Engineer: The binder covers a strand edge and the neighbouring sheet face and loops of a prealbumin-like fold domain-containing protein from Labilibaculum.

The target sequence: MKNYFLLIAFVLLLGSCTKTEHISNSPELEIFVTDANDNAIAEASISLYNNRDDWDERTNKIDSLLTDQNGYAIFKELNELQYFVFVEKDTLSNSYGVIGVKDSLQNDEIRSLHIQIQYIQ

The starting binder, a 78-residue minibinder: SLRKYSFELSLLPGGNPAPRQAYDDFRARLRSLSGDTDNPAEAARRMTAGEIERIARDFSTRGPAGQFLAEFFERAAQ

Structure prediction before any mutation:
């Protein structure tokens, strides 16, 4: 019966080792929004989509945020996917064409995207 | 924590070219000083603290895009 102490200690050690191997951080996407003159735009609306067709139709929006006073927004807890973005503030937007990150985001990644927006009729 | 930092630029056609110029200069500077990478975090690991500070200071004077790159680089270097 006294050998149970060694077994319990061994099991606890195994559990501790496995807990440290499996944690990775979800992808994050930081977006910086400026106008055509490269002035930062606060309170611009940023919407995320998972593909070009959903961006085009404005369907199945993943998430949305507003830029802060410095023109930044950070999406956290994303998936390892390629994201497409629609940005607008008043009459300014990227409605001239789809913008997306060049490839899928990765766990443990912080990707920053600088987007200019302009007036589109 | 071990984060991978990267940067992309999506500019308007015919818009202000300064952000593209700042971005291109930044990537070229990183390749020149680090050997052959223009990834900010990878490049920073190959640089001294003095080199990192000089790059961030230089770019911080290049308008909003330059300031963004300087702040991004300092975060990526940590």
């Amino acid at each position: 019966m006294k050998n149970y102490f060694l077994l319990i200690a061994f099991v606890l050690l195994l559990g501790s080792c496995t807990k440290t191997e499996h944690i990775s951080n979800s992808p994050e996407l930081e977006i910086f929004v400026t106008d055509a003159n490269d002035n930062a735009i606060a309170e611009a609306s940023i919407s995320l989509y998972n593909n070009r067709d959903d961006w085009d139709e404005r369907t199945n929006k993943i998430d949305s945020l507003l830029t802060d006073q410095n023109g930044y927004a950070i999406f956290k807890e994303l998936n390892e996917l390629q994201y497409f973005v629609f940005v607008e503030k008043d009459t300014l937007s990227n409605s001239y064409g789809v913008i997306g990150v060049k490839d899928s985001l990765q766990n443990d990644e912080i990707r920053s995207l600088h987007i200019q927006i302009q007036y589109i009729q | 924590s071990l984060r991978k930092y990267s940067f992309e630029l999506s500019l308007l056609p015919g818009g202000n070219p300064a952000p593209r110029q700042a971005y291109d200069d930044f990537r070229a500077r990183l390749r020149s000083l680090s050997g052959d990478t223009d990834n900010p975090a990878e490049a920073a690991r190959r640089m001294t603290a003095g080199e990192i500070e000089r790059i961030a200071r230089d770019f911080s004077t290049r308008g909003p895009a330059g300031q963004f790159l300087a702040e991004f680089f300092e975060r990526a270097a940590q």

How do they fit together?

Analyst: The binder's first strand pairs with the target strand running from I110 to Q116. The loop after it reaches the target's A36 and Y96, and the fourth helix lies over the target's F32 and Y72. All structures and outcomes here are computed, with no experimental confirmation.

Engineer: Does L9Y make the binder hold more tightly or more loosely than the starting design?

Analyst: More tightly, by prediction, so it becomes the baseline. L9, in the binder's strand, rests against the target's H114, whereas tyrosine only grazes L113 and H114. The binder's F68 now reaches H114, so the benefit may be indirect.

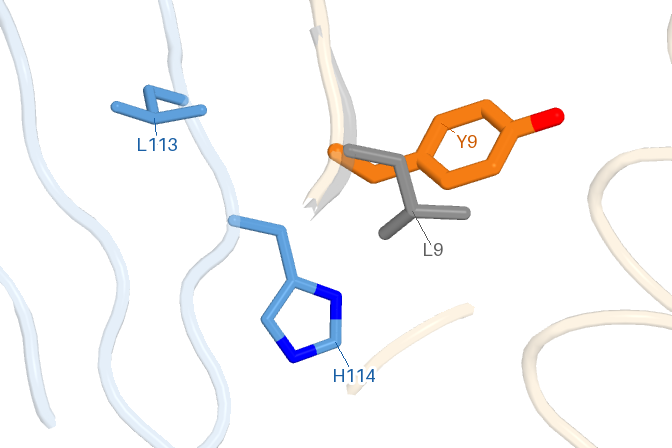
L9Y beside the target's L113 and H114, with the old side chain gray, the new one orange and target residues blue. Here and below, any dashes link polar atoms that lie close in one sampled model; some don't hold up in repeat predictions, and the text doesn't count them.

Engineer: Is the P64K mutant worse at binding than the baseline?

Analyst: No, it is predicted to be better, and we keep it. In the fourth helix, both residues touch the target's F32 and D38, but lysine adds a hydrogen bond from its backbone to D38. Proline has no amide hydrogen to donate, which plausibly explains the gain.

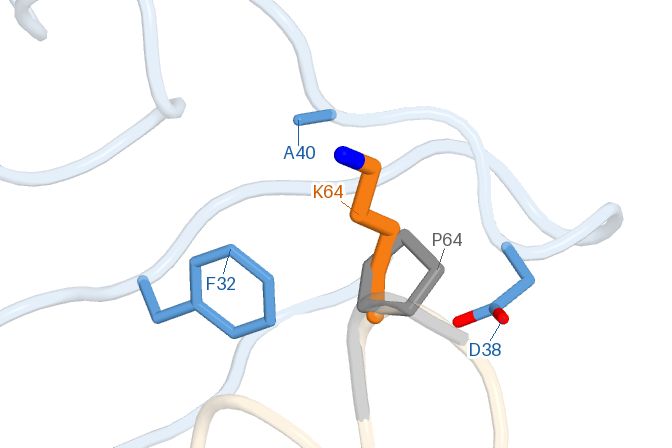
P64K with the target's F32, D38 and A40.

Engineer: In which direction does F68D push binding?

Analyst: Sharply downward in the prediction, so F68 stays. Its ring, on the fourth helix, lies against the target's F32, Y72, S112 and H114. Aspartate keeps F32 and Y72, even hydrogen bonding to Y72, but loses the others and brings negative charge close to the target's E30. Lost packing and repulsion probably both count.

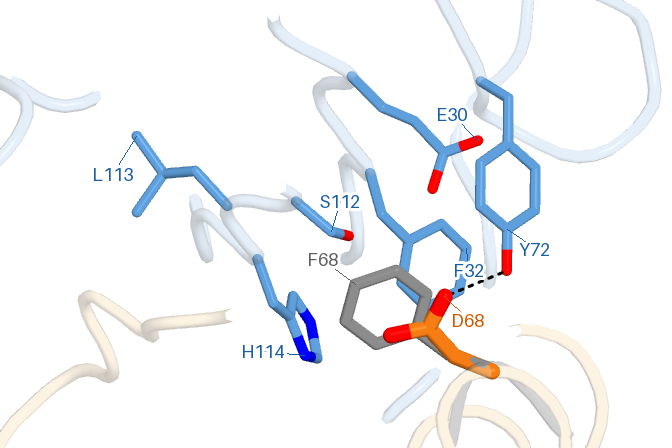
F68D with the target's E30, F32, Y72, S112 and H114.

Engineer: Does S10M cost us anything?

Analyst: Yes, predicted binding falls, and the baseline stands. S10, in the binder's strand, touches the target's I99 and pairs through its backbone with H114 and Q116. Methionine keeps these and spreads across V98, G100, V101, L113 and I115. The contacts don't explain the loss, but touching more of the target is evidently no guarantee.

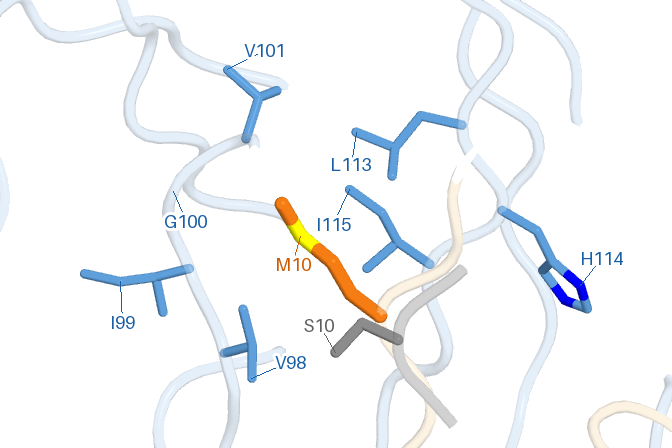
S10M among the target's V98 to V101 and L113 to I115.

Engineer: Is binding tighter or looser with L12E?

Analyst: Much looser, as modelled, so we drop it. In the loop after the strand, L12 nestles against the target's A36, Y96, Q116 and Q118. Glutamate retains only Q118 and the backbone bond to Q116. A charge probably sits poorly beside the nonpolar surfaces of A36 and Y96.

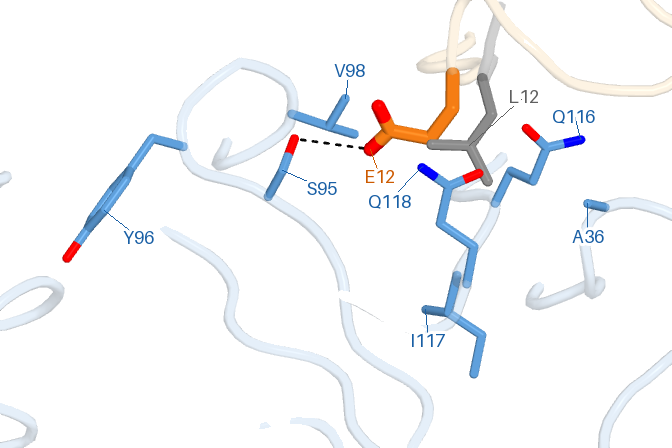
L12E with the target's A36, Y96, Q116 and Q118.

Engineer: Is L12K worse than the baseline?

Analyst: Yes, it is predicted to be far worse, and leucine stays. Lysine gives up the same contacts as glutamate, and the binder's N16 also loses its backbone bond to the target's A36. The spot seems to disfavor a long charged side chain of either sign.

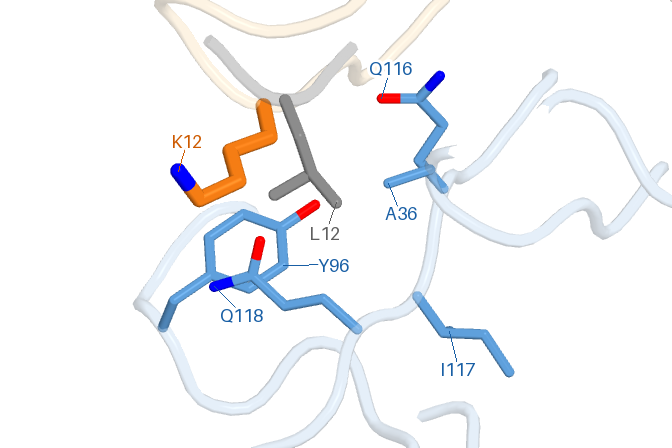
L12K with the target's A36, Y96, Q116 and Q118.

Engineer: Which way does G15D move binding?

Analyst: Steeply down, by prediction, so we keep glycine. G15, in the same loop, only brushes the target's A36, and aspartate finds no lasting partner. The neighbouring N16 again loses its bond to A36. Glycine may allow a loop shape that aspartate adopts less easily.

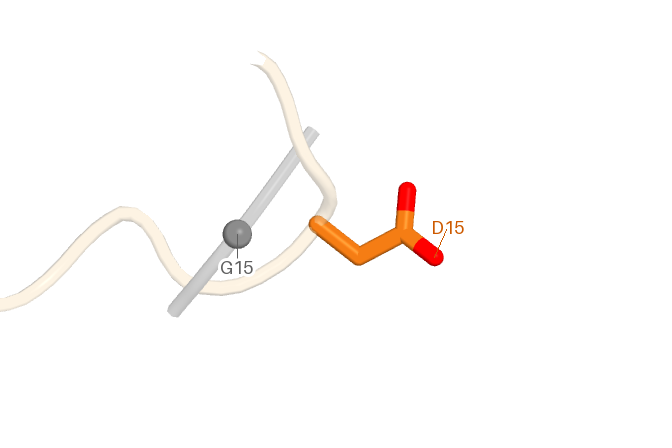
G15D, with the old binder laid onto the new pose and no target residue close enough to draw.

Engineer: Do we lose anything with K64R?

Analyst: Yes, computed binding weakens, and lysine stays. Arginine keeps the charge and the backbone bond to the target's D38, but trades contact with F32 for A40. That suggests F32 is the more useful partner.

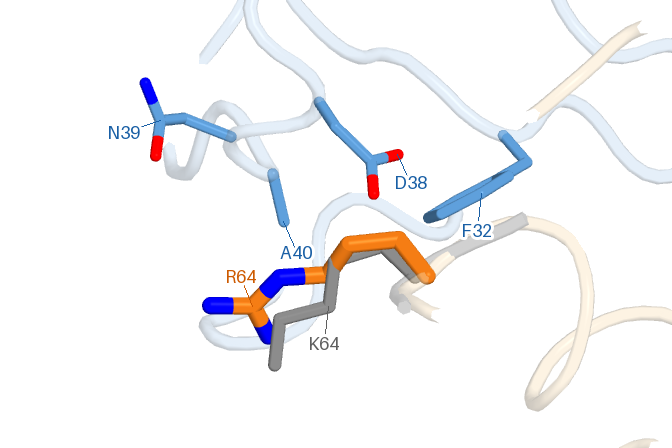
K64R with the target's F32, D38 and A40.

Engineer: Does R3I tighten or loosen binding?

Analyst: It is predicted to loosen it greatly, so it isn't kept. R3, just before the binder's strand, forms a salt bridge with the target's E28 and touches N25, D108 and I110. Isoleucine keeps only D108 and I110, and the binder's K4 loses hydrogen bonds to the target's Q106 and N107. Arginine's charge and reach probably anchor this end.

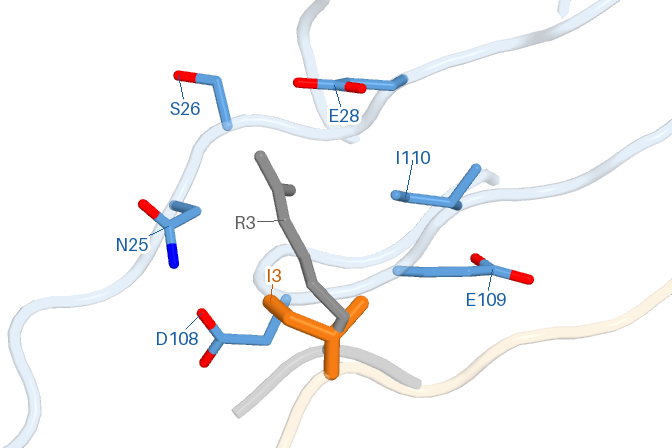
R3I with the target's N25, E28, D108 and I110.

Engineer: Is the L12A mutant worse than the baseline?

Analyst: No, it is predicted to bind better, and it joins L9Y and P64K. Alanine gives up leucine's packing against the target's A36 and Q116, but keeps Y96, Q118 and the backbone bond to Q116. The binder's P13 now settles against Y96 and bonds through its backbone to Q118. A small nonpolar residue may let the loop sit closer, preserving the Y96 contact that both charged mutants lose.

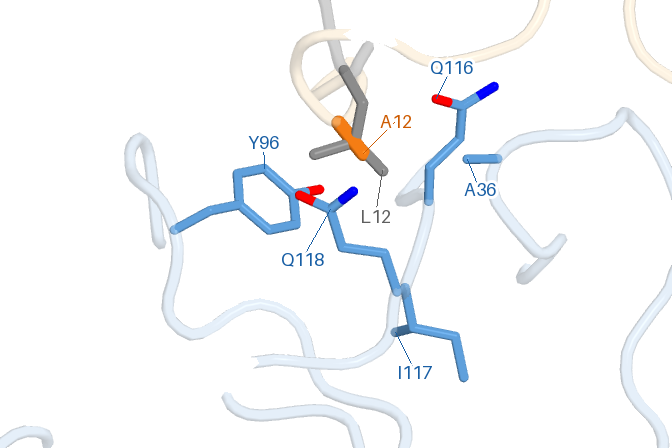
L12A with the target's A36, Y96, Q116 and Q118.

Engineer: Where does K64N send binding?

Analyst: Upward, by prediction, giving a new baseline. Asparagine keeps lysine's contact with the target's F32 and its backbone bond to D38, while its side chain adds a hydrogen bond to D38's backbone. Positive charge therefore looks unnecessary here, and a short amide seems to fit better.

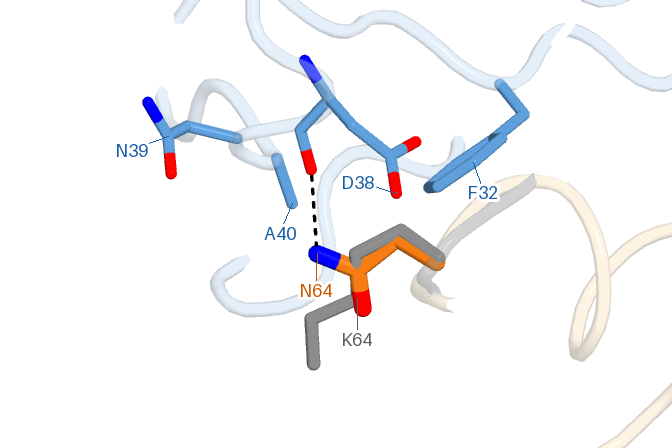
K64N with the target's F32, D38 and A40.

Engineer: Is there a cost to Y5F?

Analyst: None is predicted, nor any gain, so Y5 stays. Either ring lies against the target's I110 from the binder's strand, which suggests the hydroxyl contributes little.

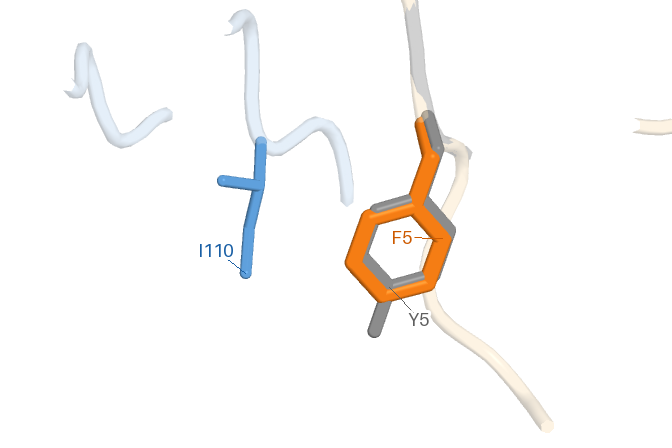
Y5F beside the target's I110.

Engineer: Does the E51Q mutant bind more tightly or more loosely?

Analyst: Neither; it is expected to bind about as well, and the baseline is unchanged. Position 51, in the binder's third helix, makes no lasting target contact with or without its charge.

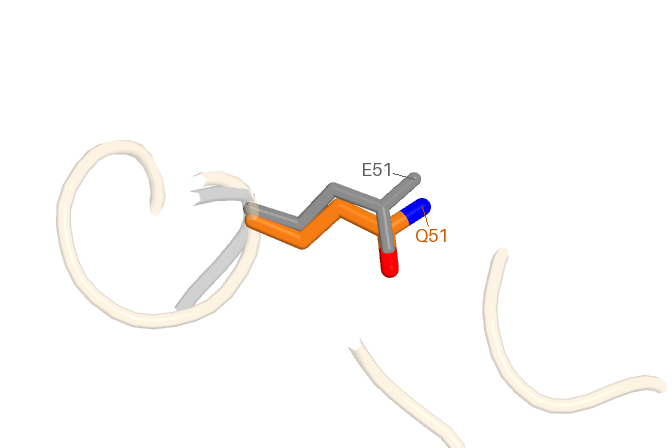
E51Q, with no target residue close enough to draw.

Engineer: Is L11P worse at binding?

Analyst: Yes, far worse in the prediction, so we leave it out. L11 sits where the binder's strand gives way to loop, against the target's H114 and Q116. Proline loses H114 and only skims Y96 and Q116, while the binder's S10 loses a backbone bond to Y96. Its rigid ring may also distort the end of the strand.

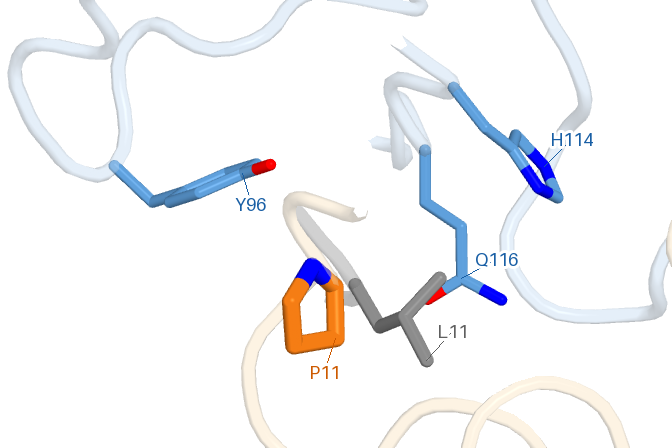
L11P with the target's Y96, H114 and Q116.

Engineer: In which direction does L11I take binding?

Analyst: A long way down, as computed, so leucine remains. Isoleucine keeps the target's Q116 but, like proline, loses H114. Since it is as large and hydrophobic as leucine, shape is the likely issue: branching next to the backbone may keep it from reaching H114.

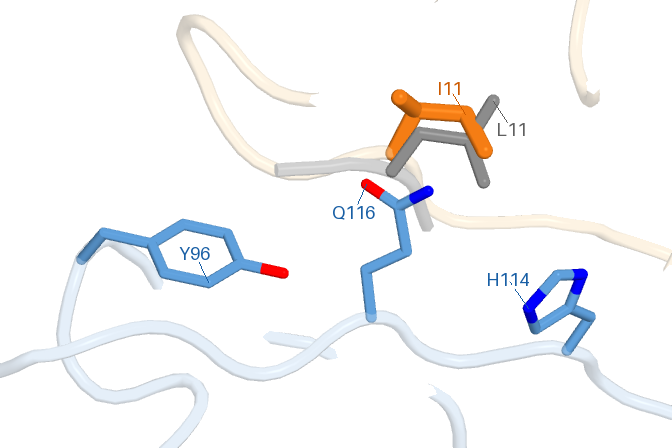
L11I with the target's Y96, H114 and Q116.

Engineer: Does F68D cost anything on the current baseline?

Analyst: Yes, the predicted loss is large here too, and F68 stays. The ring now also touches the target's L113. Aspartate loses that along with S112 and H114, and its hydrogen bond to Y72 again comes with a like charge near E30.

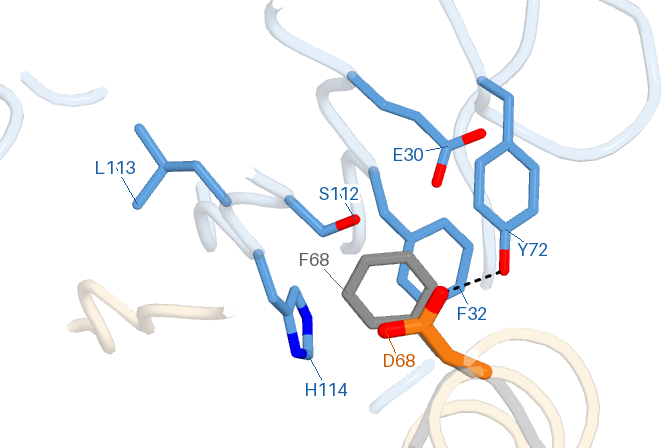
F68D on the updated baseline, with the target's E30, F32, Y72 and S112 to H114.

Engineer: Which design comes out best overall?

Analyst: The one carrying L9Y, L12A and asparagine at position 64, reached through P64K and then K64N. It is predicted to bind far better than the start, with a confidently modelled interface.

Its sequence: SLRKYSFEYSLAPGGNPAPRQAYDDFRARLRSLSGDTDNPAEAARRMTAGEIERIARDFSTRGNAGQFLAEFFERAAQ

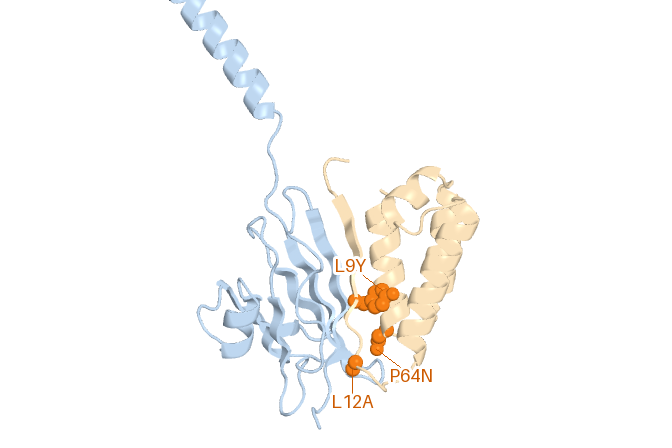
The final complex, with the target pale blue, the binder pale orange and side chains that differ from the start as orange spheres.

Engineer: What does this target want from a binder?

Analyst: The predictions favor a strand whose backbone, at binder positions 4, 6, 8 and 10, pairs along the target's D108 to Q116. At one end, they favor arginine at 3 to meet the target's E28. At the other, they favor leucine at 11 against H114 and Q116, alanine at 12 beside Y96, and glycine at 15. Tyrosine is preferred to leucine at 9, and either tyrosine or phenylalanine serves at 5.

On the fourth helix, they favor phenylalanine at 68 over the target's F32 and Y72, and asparagine at 64, touching F32 and hydrogen bonding to D38.

They argue against isoleucine at 3, methionine at 10, proline or isoleucine at 11, long charged residues at 12, aspartate at 15, proline or arginine at 64, and an acid at 68 beside the target's E30.